# Minibinder changes against a TrmH family RNA methyltransferase

The target is a TrmH family RNA methyltransferase from Berkelbacteria bacterium.

Target sequence: MSRQSLNGNSKSLPRNRLVVILDSVRSLYNVGSIFRTADAFGVEHLYLAGLTGAPDDALNRQRIHKTALGAEETVPWTKVDSISTLVERLKDERFTIVALEQTPSAQSLVSFKPTERVALVLGHELYGVNEGALACADQSVQIPMLGQKESLNVSVAFGIACAWLRYLPRRQAGGSVSRQ

Starting binder: MKRSRMEQLVDVLMEVVEKIEAKGKEPTLKEVEKEAREVAKKAGLDLSSDEMEAMAIAAYLYLEEEQKR

This is the structural model for those sequences.
């Protein structure tokens, strides 16, 4: 095998910090699914910006719960008025702002090296990340499985990104296992 | 002691990769998804369809990148 031993122990999970910004994610099904994935991958905070519905009233909470299954009660979240102001604050806190965007100019997710503090921006199911937020991002990344579907559901794309940003590249770092 | 859900999902992902590599042939995404479902079930994880698709694609991408190296 490739000598990278997950580094050889079950405790080699990353210690980097991940926050997530939902920029006008319109489907409450997707919002709830994102909450569930965020809970699973230890996302520190969800920022719900623009047209993104929040679990702050009975109807929204009920609909989000159908896919979040309680994660909306455990993952910290904040409704945000201005995504550009939020991004400026996160940059001051040393977060790298990474937009998940399926564009030809975006860097491949598999080659992206996460920093200690990542803020991942997810956008509208049809229109993507707002142009202003995209202009403020430090990088844009895409998932290379483009030919399978024209676009992945945002919740699915988020799950893939979480796996890569939080773990998979670190498995490859240990070139000590001899099979290469 | 109780591992976090993230740790459990990552362990499932790594087991899937190892099992697919052990078969010695190039996998399809559907084969990876089937393996992920079986491993998750054995581990007691109830993955949603979105979680299953995400984990399968992540494992598949990892396997593709290993071939390029």
């Amino acid at each position: 095998m490739s000598r990278q031993s997950l580094n050889g122990n079950s405790k080699s999970l990353p210690r980097n910090r991940l926050v997530v910004i939902l920029d006008s994610v319109r489907s409450l099904y997707n919002v709830g699914s994102i909450f569930r994935t965020a809970d699973a991958f230890g996302v520190e905070h969800l920022y719900l910006a623009g047209l993104t519905g929040a679990p702050d009233d009975a109807l929204n909470r009920q609909r989000i719960h159908k896919t979040a299954l309680g994660a909306e009660e455990t993952v910290p979240w904040t409704k945000v008025d201005s995504i550009s102001t939020l991004v400026e604050r996160l940059k001051d806190e040393r977060f790298t702002i990474v937009a998940l965007e399926q564009t030809p100019s975006a860097q491949s997710l598999v080659s992206f090296k996460p920093t200690e503090r990542v803020a991942l921006v997810l956008g509208h199911e049809l229109y993507g990340v707002n142009e202003g937020a995209l202009a403020c991002a430090d990088q844009s990344v895409q998932i290379p499985m483009l030919g399978q579907k024209e676009s992945l559901n945002v919740s699915v794309a988020f799950g893939i990104a979480c796996a890569w940003l939080r773990y998979l590249p670190r498995r490859q770092a240990g070139g000590s296992v001899s099979r290469q | 002691m109780k591992r976090s859900r993230m740790e459990q999902l990552v362990d499932v992902l790594m087991e899937v990769v190892e099992k697919i590599e052990a078969k010695g042939k190039e996998p399809t995404l559907k084969e990876v998804e089937k393996e992920a479902r079986e491993v998750a079930k054995k581990a007691g994880l109830d993955l949603s369809s979105d979680e299953m698709e995400a984990m399968a694609i992540a494992a598949y991408l990892y396997l593709e990148e290993e071939q390029k190296r």

All structures and binding outcomes here are computed predictions, not measurements.

## Step 1

Glutamine goes in place of binder Glu51, which forms a salt bridge with target Arg36. Predicted binding is improved, and the change is kept. Gln51 only grazes target Arg36, Thr37 and Ala40, while binder Ala54 gains contact with target Ile160 and binder Leu13 leaves target Leu168. A neutral amide may be easier to shield from water here than a charge.

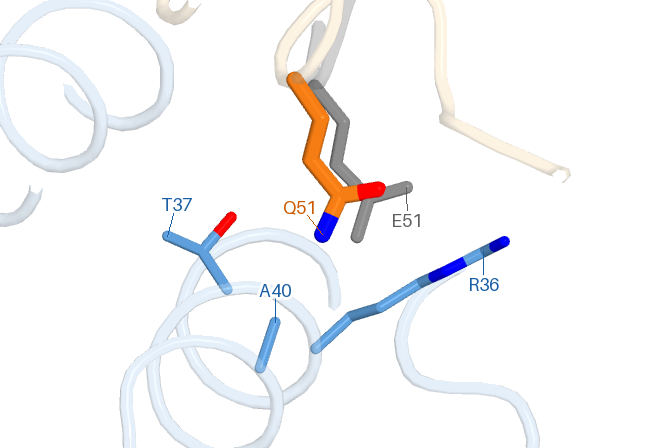
Glutamine in place of Glu51 near target Arg36, Thr37 and Ala40, with the old side chain gray, the new one orange and target residues blue. Throughout, dashed lines are the polar contacts of just the one model drawn; the description keeps to bonds found in a majority of the models.

## Step 2

The binder takes isoleucine in place of Leu29, which rests against target Leu146, and valine in place of Ala58, which brushes target Ile160, Ala163 and Trp164. The modelled interface deteriorates, so the parent sequence stays. Val58 presses against Ile160 and Ala163, but Ile29 loses Leu146. That loss or crowding at position 58 could be responsible.

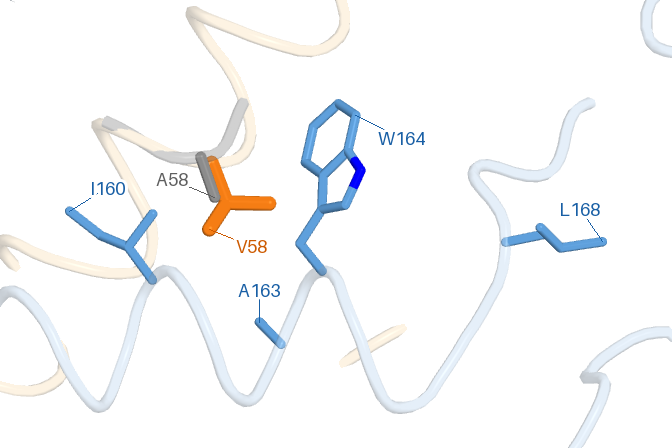
Valine in place of Ala58, with target Ile160, Ala163, Trp164 and Leu168.

## Step 3

Alanine is tried in place of binder Val17, which lightly touches target Arg171. Predicted binding is essentially unchanged, and valine stays. Ala17 makes the same faint contact, suggesting that valine's extra carbons contribute little.

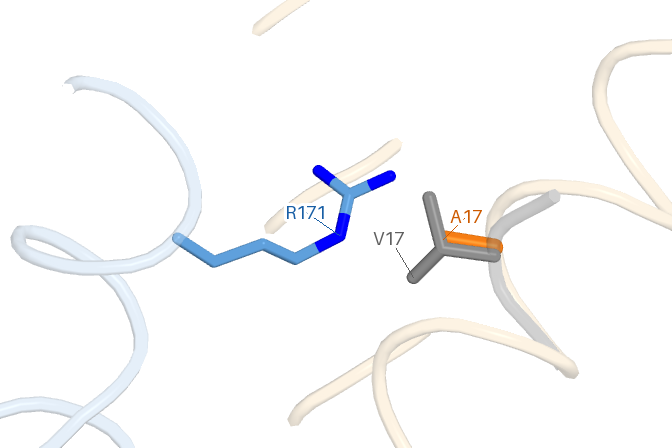
Alanine in place of Val17, with target Arg171.

## Step 4

The binder receives leucine in place of Glu7, threonine in place of Gln51 and histidine in place of Tyr62. Glu7 grazes target Asn9 and Ser10, Gln51 skims target Arg36, Thr37 and Ala40, and Tyr62 lies against target Leu168 and Arg171. Predicted affinity falls sharply, and the set is discarded. No reliable binding arrangement emerges. Shrinking the ring at 62 is a plausible cause, though not an isolated one.

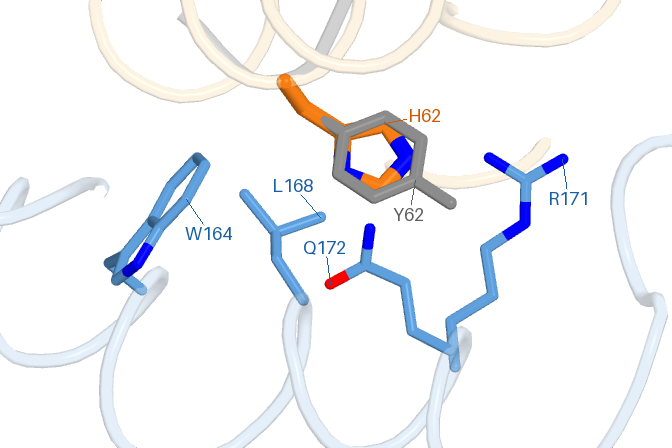
Histidine in place of Tyr62, overlaid on the earlier pose, with target Trp164, Leu168, Arg171 and Gln172.

## Step 5

Isoleucine goes in place of binder Met14, which has no lasting target contact. The modelled interface improves, and Ile14 joins the parent sequence. It also stays clear of the target, and the salt bridge from binder Glu53 to target Lys149 disappears. The contacts do not explain the gain.

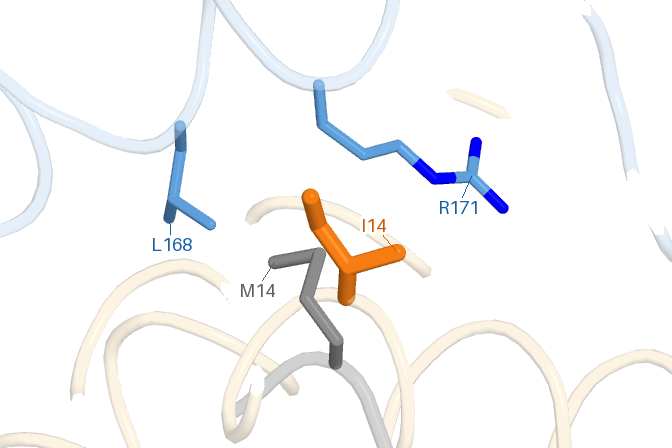
Isoleucine in place of Met14, with target Leu168 and Arg171.

## Step 6

The binder gets asparagine in place of Lys2 and lysine in place of Glu66; neither old residue holds a target contact. The pair is predicted to improve binding and is carried forward. Asn2 remains free, Lys66 sits near the like charge of target Arg171, and binder Glu21 loses its salt bridge to that arginine. None of this accounts for the improvement.

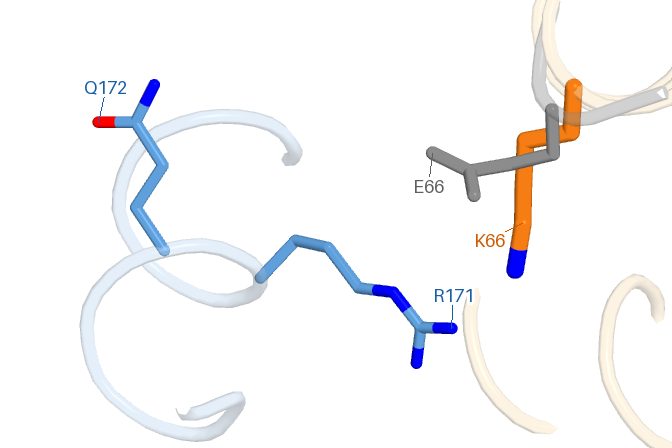
Lysine in place of Glu66, with target Arg171 and Gln172.

## Step 7

This step puts alanine in place of binder Arg5, tyrosine in place of Val17, valine in place of Tyr62 and tyrosine in place of Glu65. On the target, Arg5 contacts Ala40, Val17 brushes Tyr167 and Glu65 meets Val110. Tyr62 lies against target Trp164, Tyr167 and Arg171, hydrogen bonding to the arginine.

Predicted binding is greatly reduced, and the parent sequence stands. The complex cannot be modelled with confidence. As in step 4, losing Tyr62 is a suspect, since valine offers neither its ring nor its hydroxyl, but the other changes may contribute.

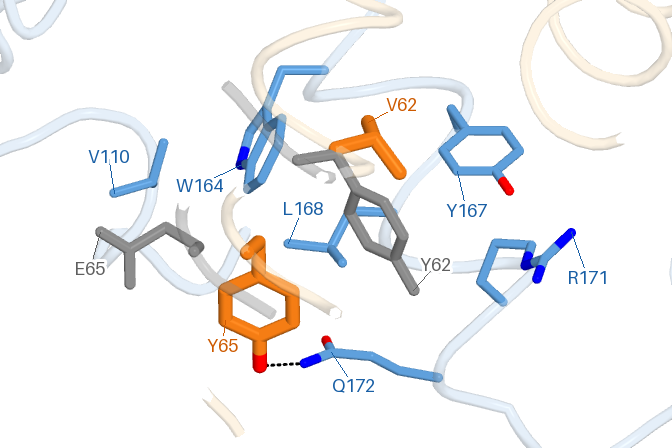
Valine in place of Tyr62 and tyrosine in place of Glu65, with target Val110, Trp164, Tyr167, Leu168, Arg171 and Gln172.

## Step 8

Methionine is tried in place of binder Leu61, which nestles among target Pro144, Leu146 and Trp164. Predicted affinity falls, so leucine stays. Met61 trades Leu146 for target Ile160, and binder Glu53 regains its salt bridge to target Lys149. Branched leucine probably fits this hydrophobic patch better than a flexible, unbranched chain.

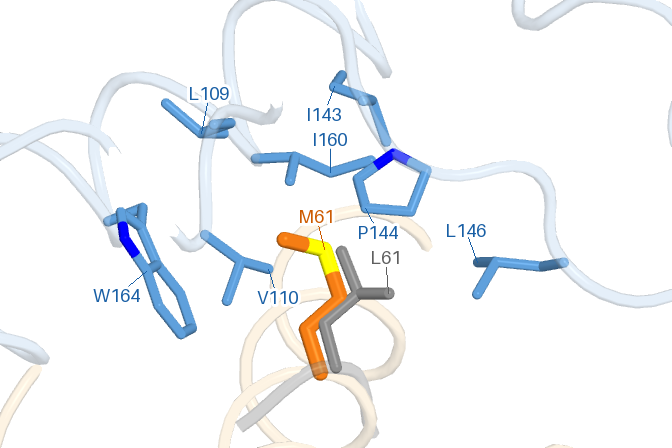
Methionine in place of Leu61, with target Leu109, Val110, Ile143, Pro144, Leu146, Ile160 and Trp164.

## Step 9

The binder takes threonine in place of Ser48, which grazes target Arg36, and alanine in place of Asp50, which hydrogen bonds to target Ser33 and Ser155 and contacts Val156. The modelled interface deteriorates severely, and both are dropped. Thr48 leans on Arg36, but Ala50 hardly reaches aspartate's partners, and binder Asp46 loses its backbone hydrogen bond to Arg36. Removing the carboxylate that paired with the serines is the likeliest cause.

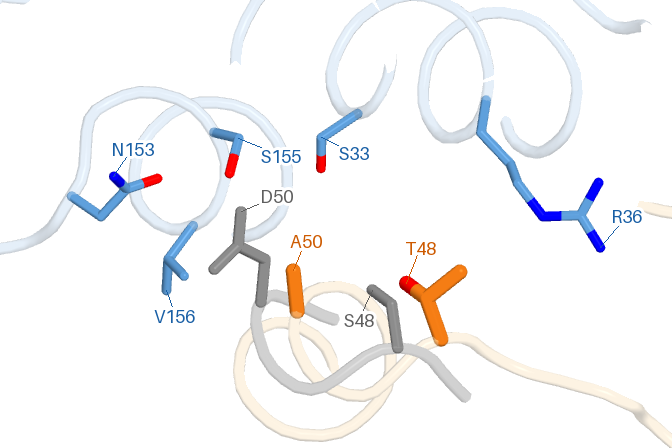
Alanine in place of Asp50 and threonine in place of Ser48, with target Ser33, Arg36, Asn153, Ser155 and Val156.

## Step 10

Leucine goes in place of binder Val17, which brushes target Tyr167, and aspartate in place of Glu31, which has no steady partner on the target. Predicted affinity rises, and both enter the parent sequence. Neither new residue holds a target contact, but the binder repositions. Its Arg3 reaches target Tyr167, and its Ser4 hydrogen bonds to the backbone of target Ala40, which binder Arg5 and Met6 had engaged. The benefit seems indirect.

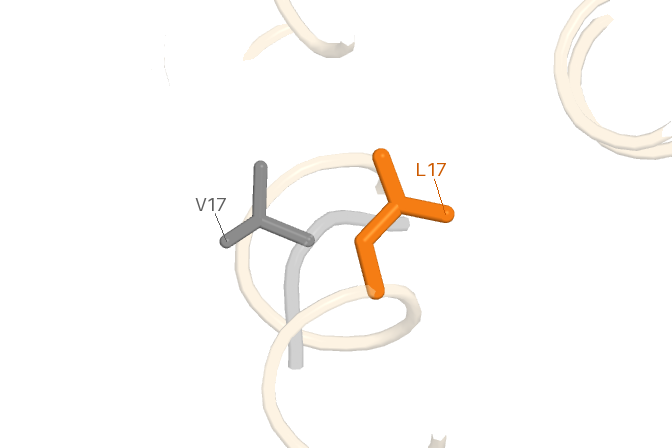
Leucine in place of Val17, with the old binder overlaid on the new pose and no target residue near enough to draw.

## Step 11

The binder receives asparagine in place of Asp11, lysine in place of Ala54 and arginine in place of Leu61. On the target, Asp11 contacts Tyr167 and forms a salt bridge with Arg171, Ala54 sits against Val156 and Gly159, and Leu61 meets Val110, Pro144, Leu146 and Trp164.

The set is predicted to impair binding drastically and is rejected. No dependable placement is found. Long, charged side chains probably suit neither hydrophobic site, and asparagine cannot form the salt bridge.

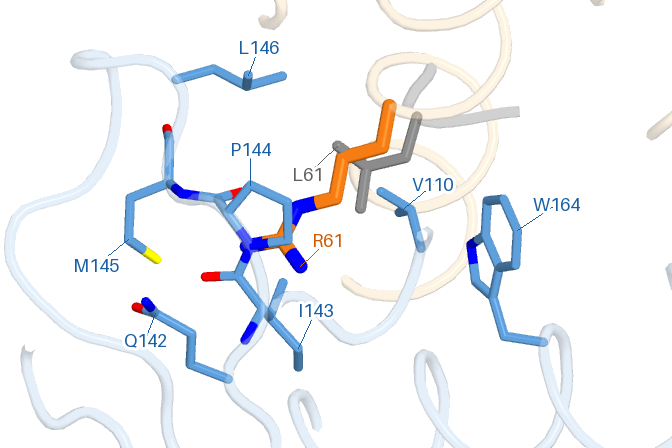
Arginine in place of Leu61, overlaid on the earlier pose, with target Val110, Gln142, Ile143, Pro144, Met145, Leu146 and Trp164.

## Step 12

This step puts glutamate in place of binder Ser4, leucine in place of Val10 and glutamate in place of Leu45. Ser4 hydrogen bonds to target Ala40, Val10 touches target Tyr167, and Leu45 has no stable target contact. The modelled interface improves, and all are retained.

Glu4 forms a salt bridge with target Arg15, Leu10 reaches target Leu168, and Glu45 stays free. Binder Arg3 leaves Tyr167 for a salt bridge with target Asp39 and a backbone hydrogen bond with Gly42. Better charge pairing along the first helix may explain the gain.

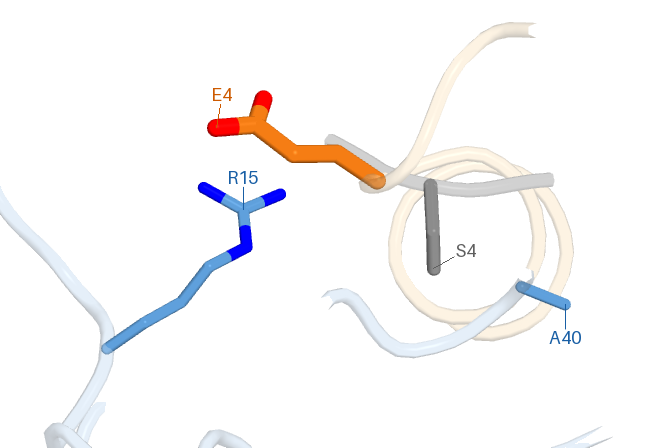
Glutamate in place of Ser4, with target Arg15 and Ala40 and the old binder overlaid on the new pose.

## Step 13

The binder takes valine in place of Leu10, tryptophan in place of Ile14 and isoleucine in place of Ala58. The old residues contact target Leu168, Arg171 and Ile160, respectively. Predicted affinity falls steeply, leaving the parent sequence as it was. The binding geometry becomes uncertain. Extra bulk at 14 or 58 may hold the helices off the target, although no change is tested alone.

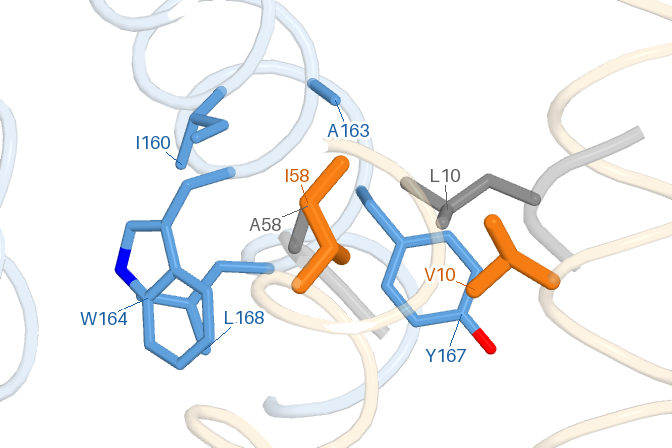
Isoleucine in place of Ala58 and valine in place of Leu10, with target Ile160, Ala163, Trp164, Tyr167 and Leu168.

## Step 14

Tyrosine goes in place of binder Asp11, which hydrogen bonds to target Tyr167 and pairs with Arg171, and lysine in place of binder Ile14, which rests on that arginine. Predicted binding is strongly reduced, and neither is kept. The binder shifts: Tyr11 loses steady contact, Lys14 only skims Tyr167, and binder Arg3 releases target Asp39 and Gly42. Removing an acid and adding a base near Arg171 probably destabilizes this contact.

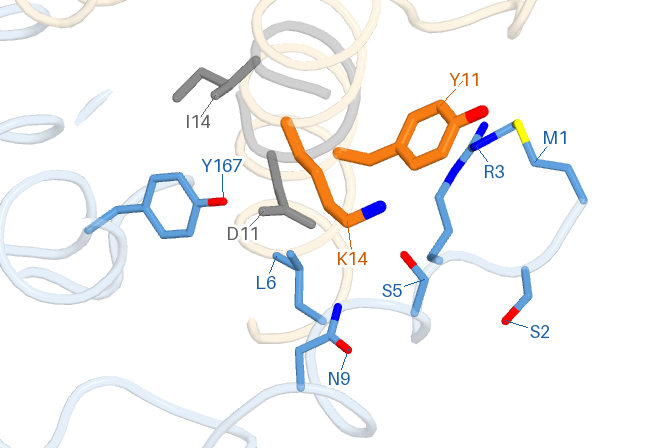
Tyrosine in place of Asp11 and lysine in place of Ile14, with the old binder overlaid on the new pose and target Met1, Ser2, Arg3, Ser5, Leu6, Asn9 and Tyr167.

## Step 15

The binder receives leucine in place of Arg3, arginine in place of Gln8, valine in place of its own Ala40 and glutamate in place of Asp46. Arg3 bonds to target Asp39, Gly42 and Val43, Gln8 grazes target Arg15, and Asp46 makes a backbone hydrogen bond to target Arg36. Binder Ala40 has no steady target contact.

Predicted binding is improved, and the set is adopted. Leu3 settles against target Arg15, Phe41 and Arg166, its backbone hydrogen bonding to target Ala40. Arg8 and Val40 stay free, Glu46 only brushes Arg36, and binder Glu7 gains a salt bridge with target Arg170. Hydrophobic contact at position 3 may outweigh the lost polar bonds, though the changes cannot be separated.

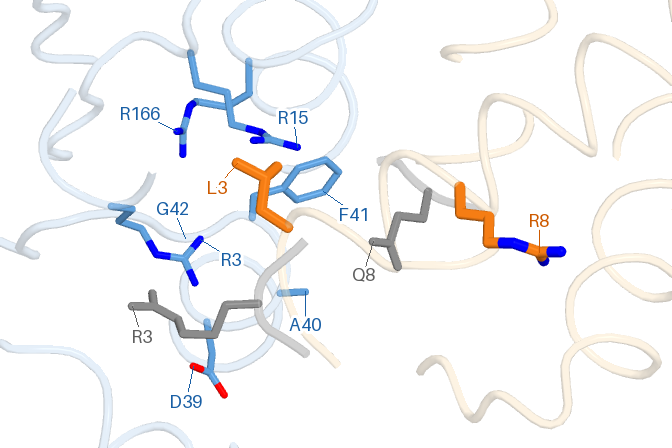
Leucine in place of Arg3 and arginine in place of Gln8, with target Arg3, Arg15, Asp39, Ala40, Phe41, Gly42 and Arg166.

## The resulting design

Step 15 gives the best design overall, with a confidently modelled interface and predicted binding far better than at the start.

Final binder: MNLERMERLLDVLIEVLEKIEAKGKEPTLKDVEKEAREVVKKAGEELSSDQMEAMAIAAYLYLEEKQKR

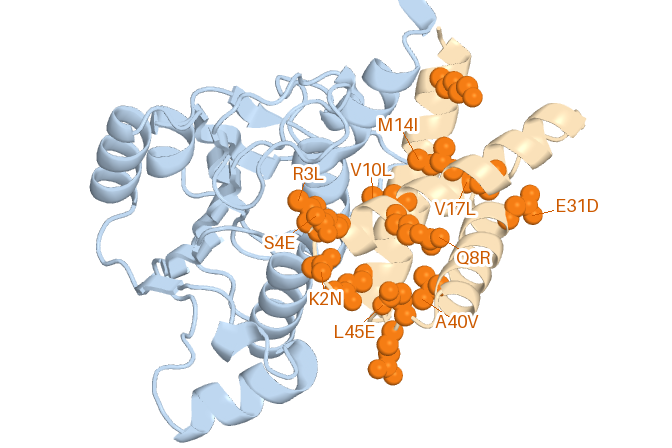
The whole final complex, with the target pale blue, the binder pale orange and side chains that differ from the start as orange spheres.

## What the predictions favor

The binder's first and third helices carry the interface. On the third, the predictions favor Asp50 bonding to target Ser33 and Ser155, and neutral Gln51 beside target Arg36. Small alanines at 54 and 58 lie against target Ile160, with Ile57 alongside. Leu61 covers the target patch of Val110, Pro144, Leu146 and Trp164, while Tyr62 spans target Trp164, Leu168 and Arg171.

On the first helix, they favor hydrophobic Leu3 and Met6 at target Phe41, Leu10 at Tyr167 and Ile14 at Arg171. Acidic binder residues at 7, 11 and 18 complement target Arg15, Arg170 and Arg171.

The predictions disfavor methionine at 61 and, less certainly because the changes came in groups, enlarging Ala54 or Ala58, putting a charge at 61, or replacing Asp11, Asp50 or Tyr62. Not every salt bridge needs preserving: predicted binding improves in steps that give up those of binder Glu51, Glu53, Glu21 and Arg3.